Arginines, Greasy Side Chains and an Acidic Edge: Designing a Minibinder for an M18 Aminopeptidase

The site poses a mixed chemical problem: acidic side chains, polar amides and greasy residues lie close together on one small surface. A purely greasy binder leaves the polar groups without partners, while a purely polar one has little to bury. The target is an M18 family aminopeptidase from Pedobacter, and the chain shown may be only one of its domains. Enzymes of this family use metal ions to trim amino acids from the front end of peptides. Everything here, structures and binding effects alike, is computed, not measured.

The target chain reads: MENIIQQINQKYEGEINHIQKVGKVEISITLNRDVKTADFAQKLQDDLVKIIDELTIVKINIVDADGNLCDTFSSNQ

The binder is a 70-residue minibinder, rich in arginine, and it starts as: RSRRRVNVRPATLRIRRGRTFTVEEAYVEEDGDNVWFEFLVRDPKTGRRFPLLWREDRAEERRFLRRFVQ

The model cannot place this starting design on the target with any confidence. It is our first running best, and each mutant is compared with the running best of its moment.

1. The first mutant carries W54S, on the binder's fifth strand. Predicted binding is weaker, so the starting design stays. Neither version has a trusted docked position, so no contacts can explain the result. One inference is that small, polar serine gives up the broad aromatic surface that tryptophan could bury.

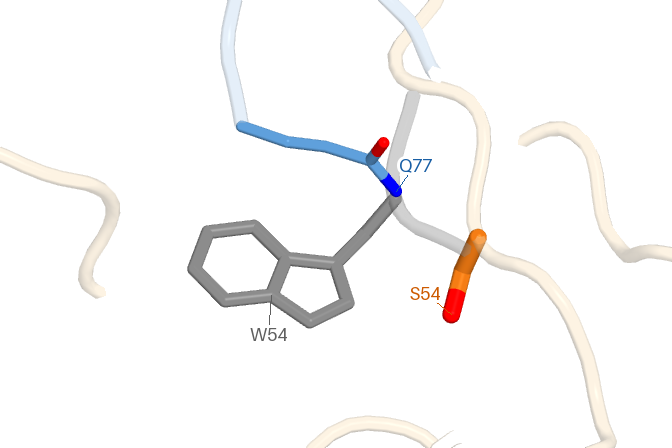
Close-up of W54S, with the old side chain in gray, the new one in orange and the target's Gln77 in blue. Here and below, any dashes link polar atoms that lie close in one sampled model; the text follows the consensus of the predictions, so the two can differ.

2. Next comes R16Q, in a binder loop. This substitution is predicted to be damaging, and the running best is unchanged. Again there is no reliable position before or after. Glutamine stays polar but loses arginine's positive charge, a plausible handicap against a target with many acids.

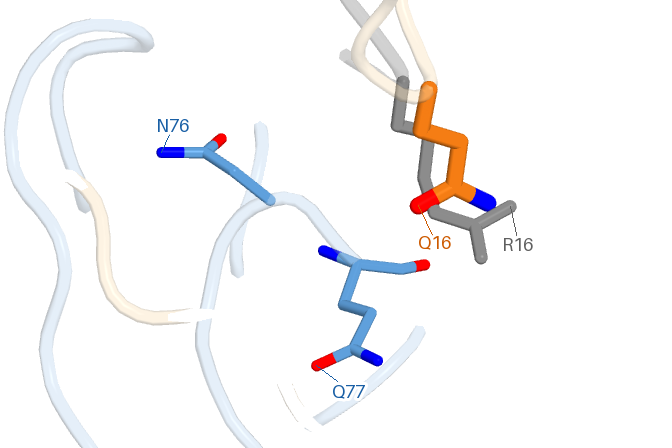
Close-up of R16Q, the old binder laid onto the new pose, with the target's Asn76 and Gln77.

3. On the fourth strand, the mutant is W36L. Predicted affinity falls, and the starting design remains the one to beat. With no dependable contacts on either side, the cause stays open. Leucine is still greasy, so the likeliest loss is tryptophan's larger, aromatic face.

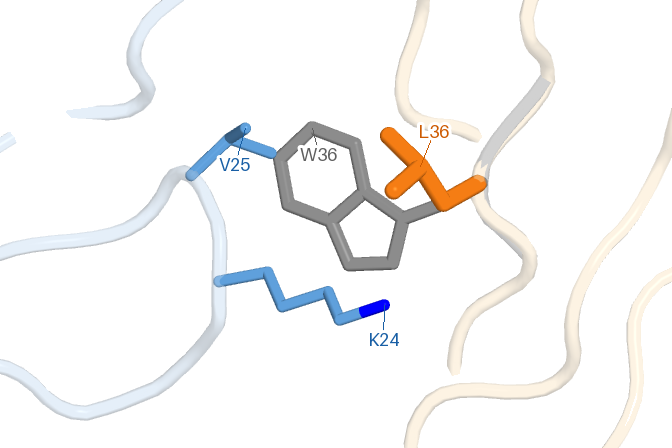
Close-up of W36L, the old binder laid onto the new pose, with the target's Lys24 and Val25.

4. Now R55N, in the loop after the fifth strand. The result is a predicted loss, and the substitution is dropped. The model offers no firm contacts for Arg55 or Asn55. Asparagine is shorter and uncharged, so a lost attraction to the target's acids is a reasonable guess.

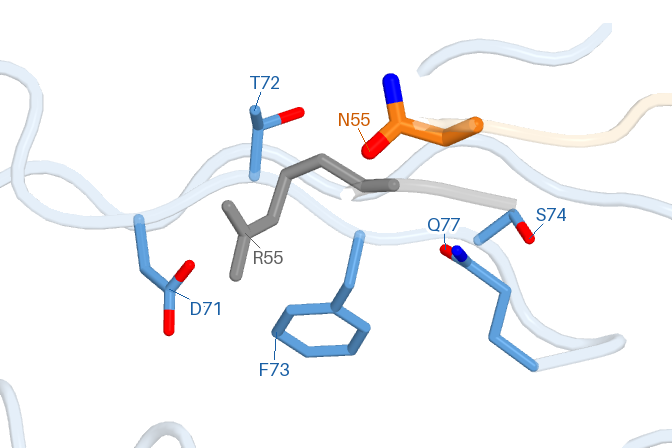
Close-up of R55N, with the target's Asp71, Thr72, Phe73, Ser74 and Gln77.

5. Back on the fifth strand, we try L52M. It is predicted to be advantageous, and the mutant becomes the running best. Leu52 had no trusted contacts; Met52 now rests against the target's Ile57. Greasy against greasy makes sense, but leucine is greasy too, so the contacts do not say why methionine does better.

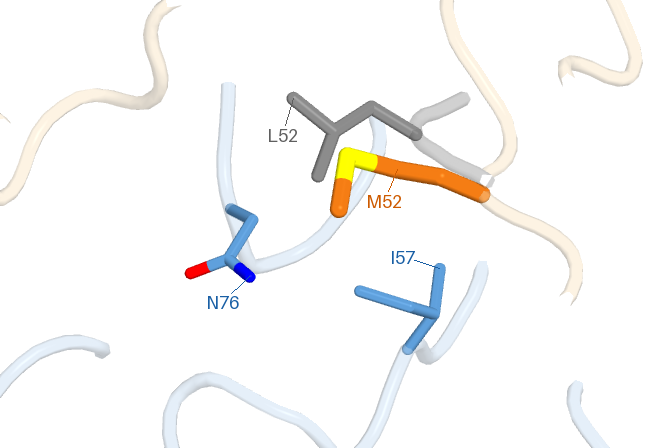
Close-up of L52M, with the target's Ile57 and Asn76.

6. The next substitution is I15N, on the second strand. Predicted affinity rises by a large margin, and this is the new running best. Ile15 lay against the target's Asn76, whereas Asn15 hydrogen-bonds to the target's Glu54. The likely reason is polarity: an amide suits these polar neighbors better than a greasy side chain. Nearby, Phe50 gains contact with Glu54 and Pro51 with Ile57. Arg16 loses its contact with Val49 and its side-chain bond to the backbone of Gln77, and its backbone pairing moves from Asn76 to Gln77.

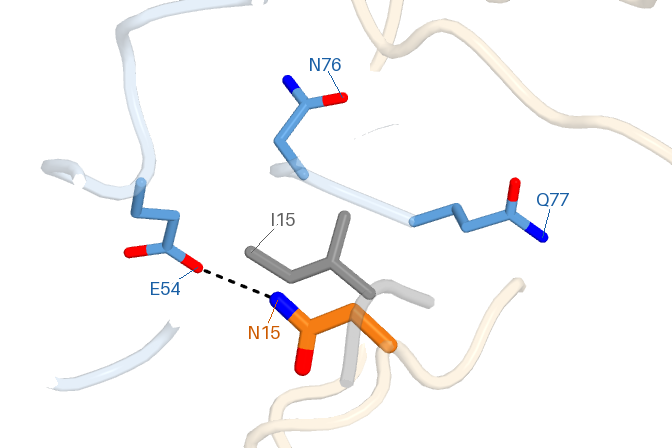
Close-up of I15N, with the target's Glu54, Asn76 and Gln77.

7. This mutant combines R48K, L53F and R55L, all in or just after the fifth strand. Together they bring a large predicted loss, and the running best stands. In it, Arg48 touches the target's Leu55. Leu53 sits against Ile57 and Ser74, while its backbone bonds to Ser74 and Asn76. Arg55 forms a salt bridge with Asp71, its side chain bonds to the backbone of Thr72, and its own backbone bonds to Gln77. In the mutant, none of these contacts is placed with confidence. Losing the charge that faces Asp71 probably hurts, but the three changes cannot be separated here.

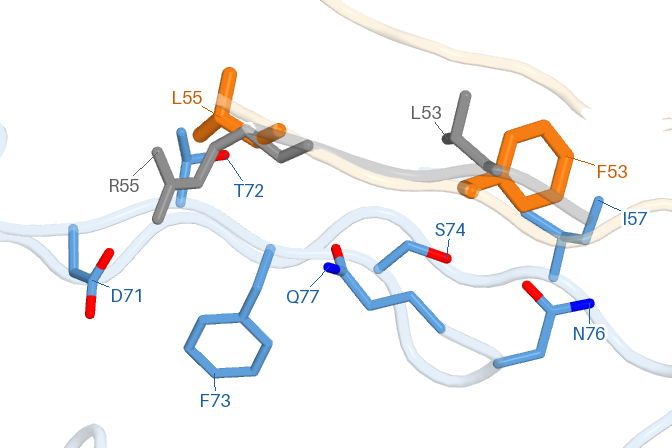
Close-up of L53F and R55L, the variant laid onto the earlier design's pose, with the target's Ile57, Asp71, Thr72, Phe73, Ser74, Asn76 and Gln77.

8. Position 53 returns alone, as L53I. Predicted binding is far weaker, and the running best keeps Leu53. The contacts with Ile57, Ser74 and Asn76 are no longer reliably modelled. Leucine and isoleucine match in size and greasiness, so simple chemistry does not explain so large a drop. The shape of the side chain may matter, but the contacts cannot show it.

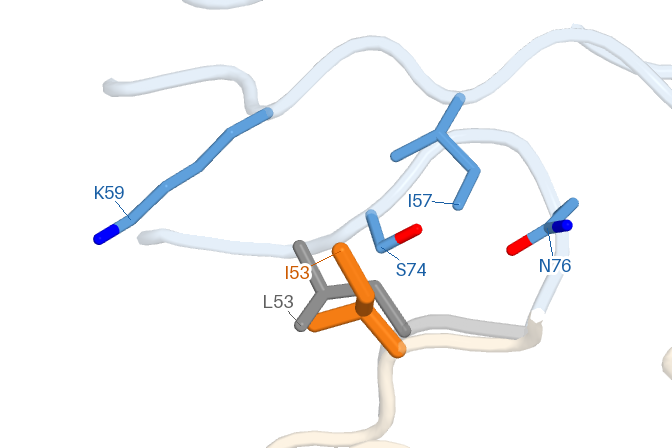
Close-up of L53I, the variant laid onto the earlier design's pose, with the target's Ile57, Lys59, Ser74 and Asn76.

9. Position 55 also gets its own test, R55G. The substitution is predicted to be severely damaging, and it is not kept. Glycine has no side chain, so it cannot supply the salt bridge to Asp71 or the side-chain bond to the backbone of Thr72. That fits the result, and here no other change shares the blame.

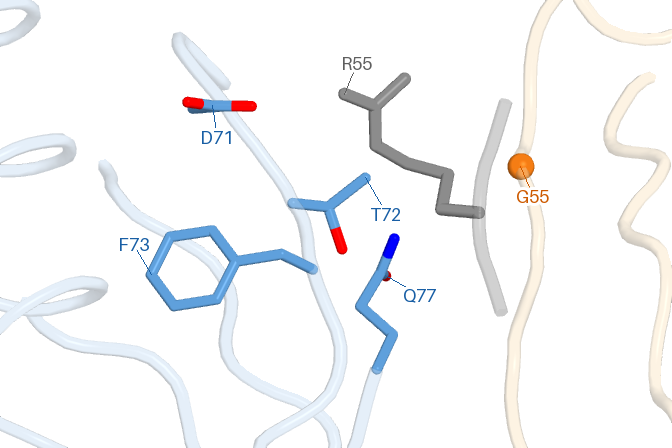
Close-up of R55G, the variant laid onto the earlier design's pose, with the target's Asp71, Thr72, Phe73 and Gln77.

10. On the third strand, the mutant is F21Q. Predicted affinity drops steeply, and Phe21 stays. This is surprising on contacts alone, because Phe21 only grazes the target's Glu54. Glutamine swaps a greasy side chain for a polar one, which may disturb the binder itself more than the interface, though the model does not show this directly.

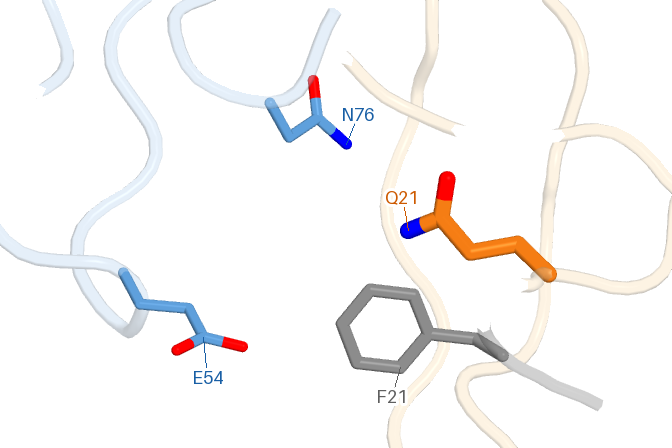
Close-up of F21Q, with the target's Glu54 and Asn76.

11. The same position is now tried as F21L. This time there is a predicted gain, and the mutant becomes the running best. Leu21 makes the same slight contact with Glu54, so the direct contact explains nothing. Elsewhere, Met52 picks up a contact with the target's Gln77. Leucine stays greasy where glutamine did not, which fits both results at this position.

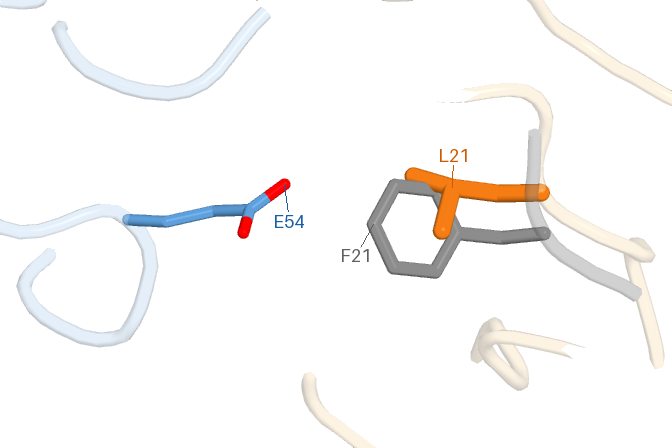
Close-up of F21L, with the target's Glu54.

12. Three substitutions arrive together: R16E and R17H in a loop, and F50H on the fifth strand. Predicted binding is much weaker, and the running best holds. There, Arg16 forms a salt bridge with Asp46, hydrogen-bonds to Gln45, touches Gln45 and Gln77, and pairs backbone to backbone with Gln77. Arg17 lies against Val49 and Glu54 and bonds to the backbone of Ile52. Phe50 meets Glu54 and Leu55. All of this loses its trusted placement. Glutamate facing Asp46 is an obvious suspect, but this mutant alone cannot convict it.

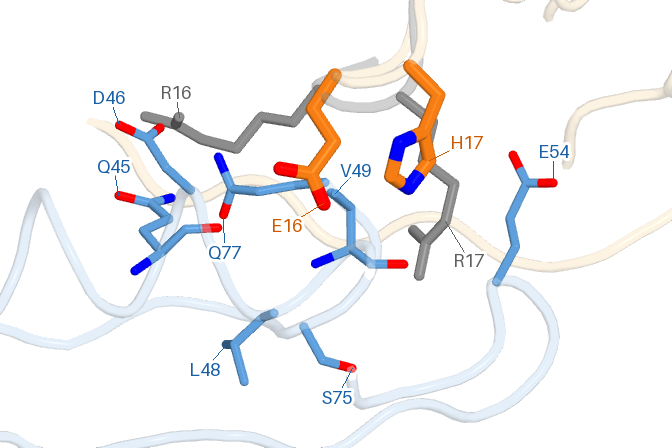
Close-up of R16E and R17H, the variant laid onto the earlier design's pose, with the target's Gln45, Asp46, Leu48, Val49, Glu54, Ser75 and Gln77.

13. So here is R16E by itself. A large predicted loss follows, and Arg16 remains. This one substitution is enough to cost the model its confident docking. The likely reason is charge: a negative side chain would repel Asp46, where arginine attracts it. Nothing is learned about R17H or F50H separately.

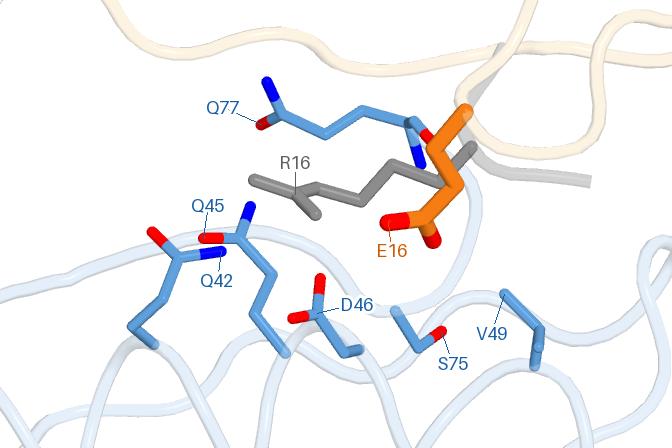
Close-up of R16E, the variant laid onto the earlier design's pose, with the target's Gln42, Gln45, Asp46, Val49, Ser75 and Gln77.

14. Another triple follows: M52L and L53I on the fifth strand, with E61R on the first helix. The set is predicted to be advantageous, and it becomes the running best. The pose shifts. Leu52 keeps Met52's contacts with Asn76 and Gln77. Ile53 exchanges Ile57 for Lys59, Thr72 and Phe73, stays against Ser74, and its backbone still bonds to Ser74. Residue 61 has no steady target contact in either form. Asn15 trades its bond to Glu54 for one to the backbone of Asn76 and now touches Gln77; Arg17 gains a bond to the backbone of Val49. Arg19 loses its contact with Glu54, and Trp36 its contact with Lys59. Ile53's wider set of contacts may help, but the credit is shared.

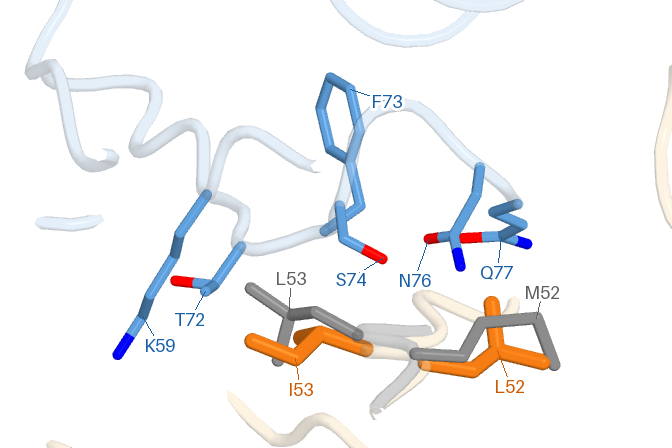
Close-up of L53I and M52L, the old binder laid onto the new pose, with the target's Lys59, Thr72, Phe73, Ser74, Asn76 and Gln77.

15. From this background, we try I53L. Predicted affinity falls sharply, and Ile53 is retained. Its contacts with Lys59, Thr72, Phe73 and Ser74 are no longer placed with confidence. Set beside the earlier L53I, this suggests that the better residue depends on its surroundings: isoleucine loses with Phe21, Met52 and Glu61, yet wins with Leu21, Leu52 and Arg61. Which of those neighbors matters is unresolved.

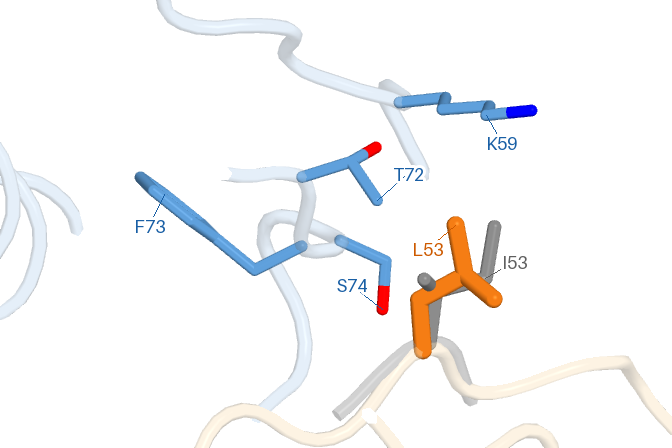
Close-up of I53L, with the target's Lys59, Thr72, Phe73 and Ser74.

16. We return to the second strand with N15E. This is predicted to be highly damaging, and the running best is unchanged. Asn15's bond to the backbone of Asn76 and its contact with Gln77 lose their trusted placement. Glutamate is still polar but brings a negative charge close to the target's Glu54, so repulsion is a fair inference.

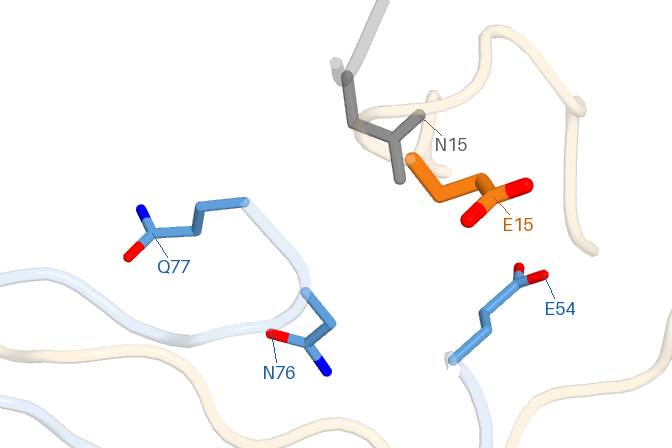
Close-up of N15E, with the target's Glu54, Asn76 and Gln77.

The overall best is therefore the mutant that combined M52L, L53I and E61R, built on I15N and F21L. Position 52 has come back to its original leucine. The predicted gain over the starting design is large, and the model now docks the binder with confidence. Its sequence is: RSRRRVNVRPATLRNRRGRTLTVEEAYVEEDGDNVWFEFLVRDPKTGRRFPLIWREDRAERRRFLRRFVQ

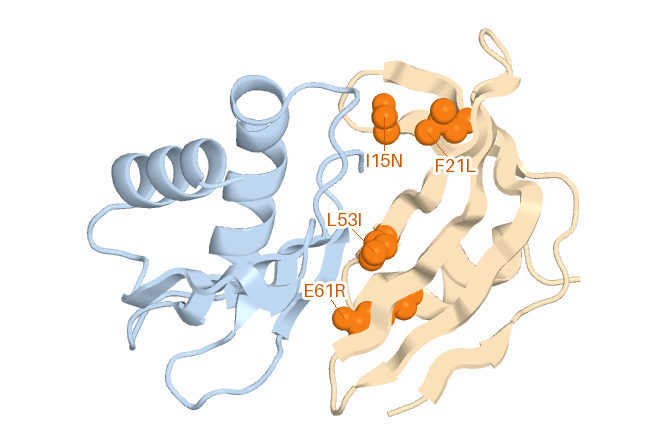
The whole final complex, with the target in pale blue, the binder in pale orange and the side chains that differ from the start as orange spheres.

What does this target want from a binder? The predictions favor positive charge at two places above all. Arg16 meets Asp46 and Gln45, and Arg55 meets Asp71; every replacement tried at either position is predicted to weaken binding, including the neutral ones. Arg17 and Arg19 also make polar or charged contacts in the final model, but neither was tested alone.

At position 15, the predictions favor a neutral, polar side chain: asparagine does better than greasy isoleucine or acidic glutamate. The fifth strand carries the greasy part of the interface, with Leu52 against Asn76 and Gln77, and Ile53 along Lys59, Thr72, Phe73 and Ser74. Both leucine and methionine serve at 52, while the choice at 53 has to be judged together with its neighbors. Large aromatics are favored at 36 and 54, although those tests began from a design without a trusted pose. Position 21 wants a greasy side chain, leucine for preference, even though it hardly meets the target.

The things to avoid are acids facing the target's own acids, the loss of either key arginine, and the assumption that a substitution that fails in one background must fail in the next.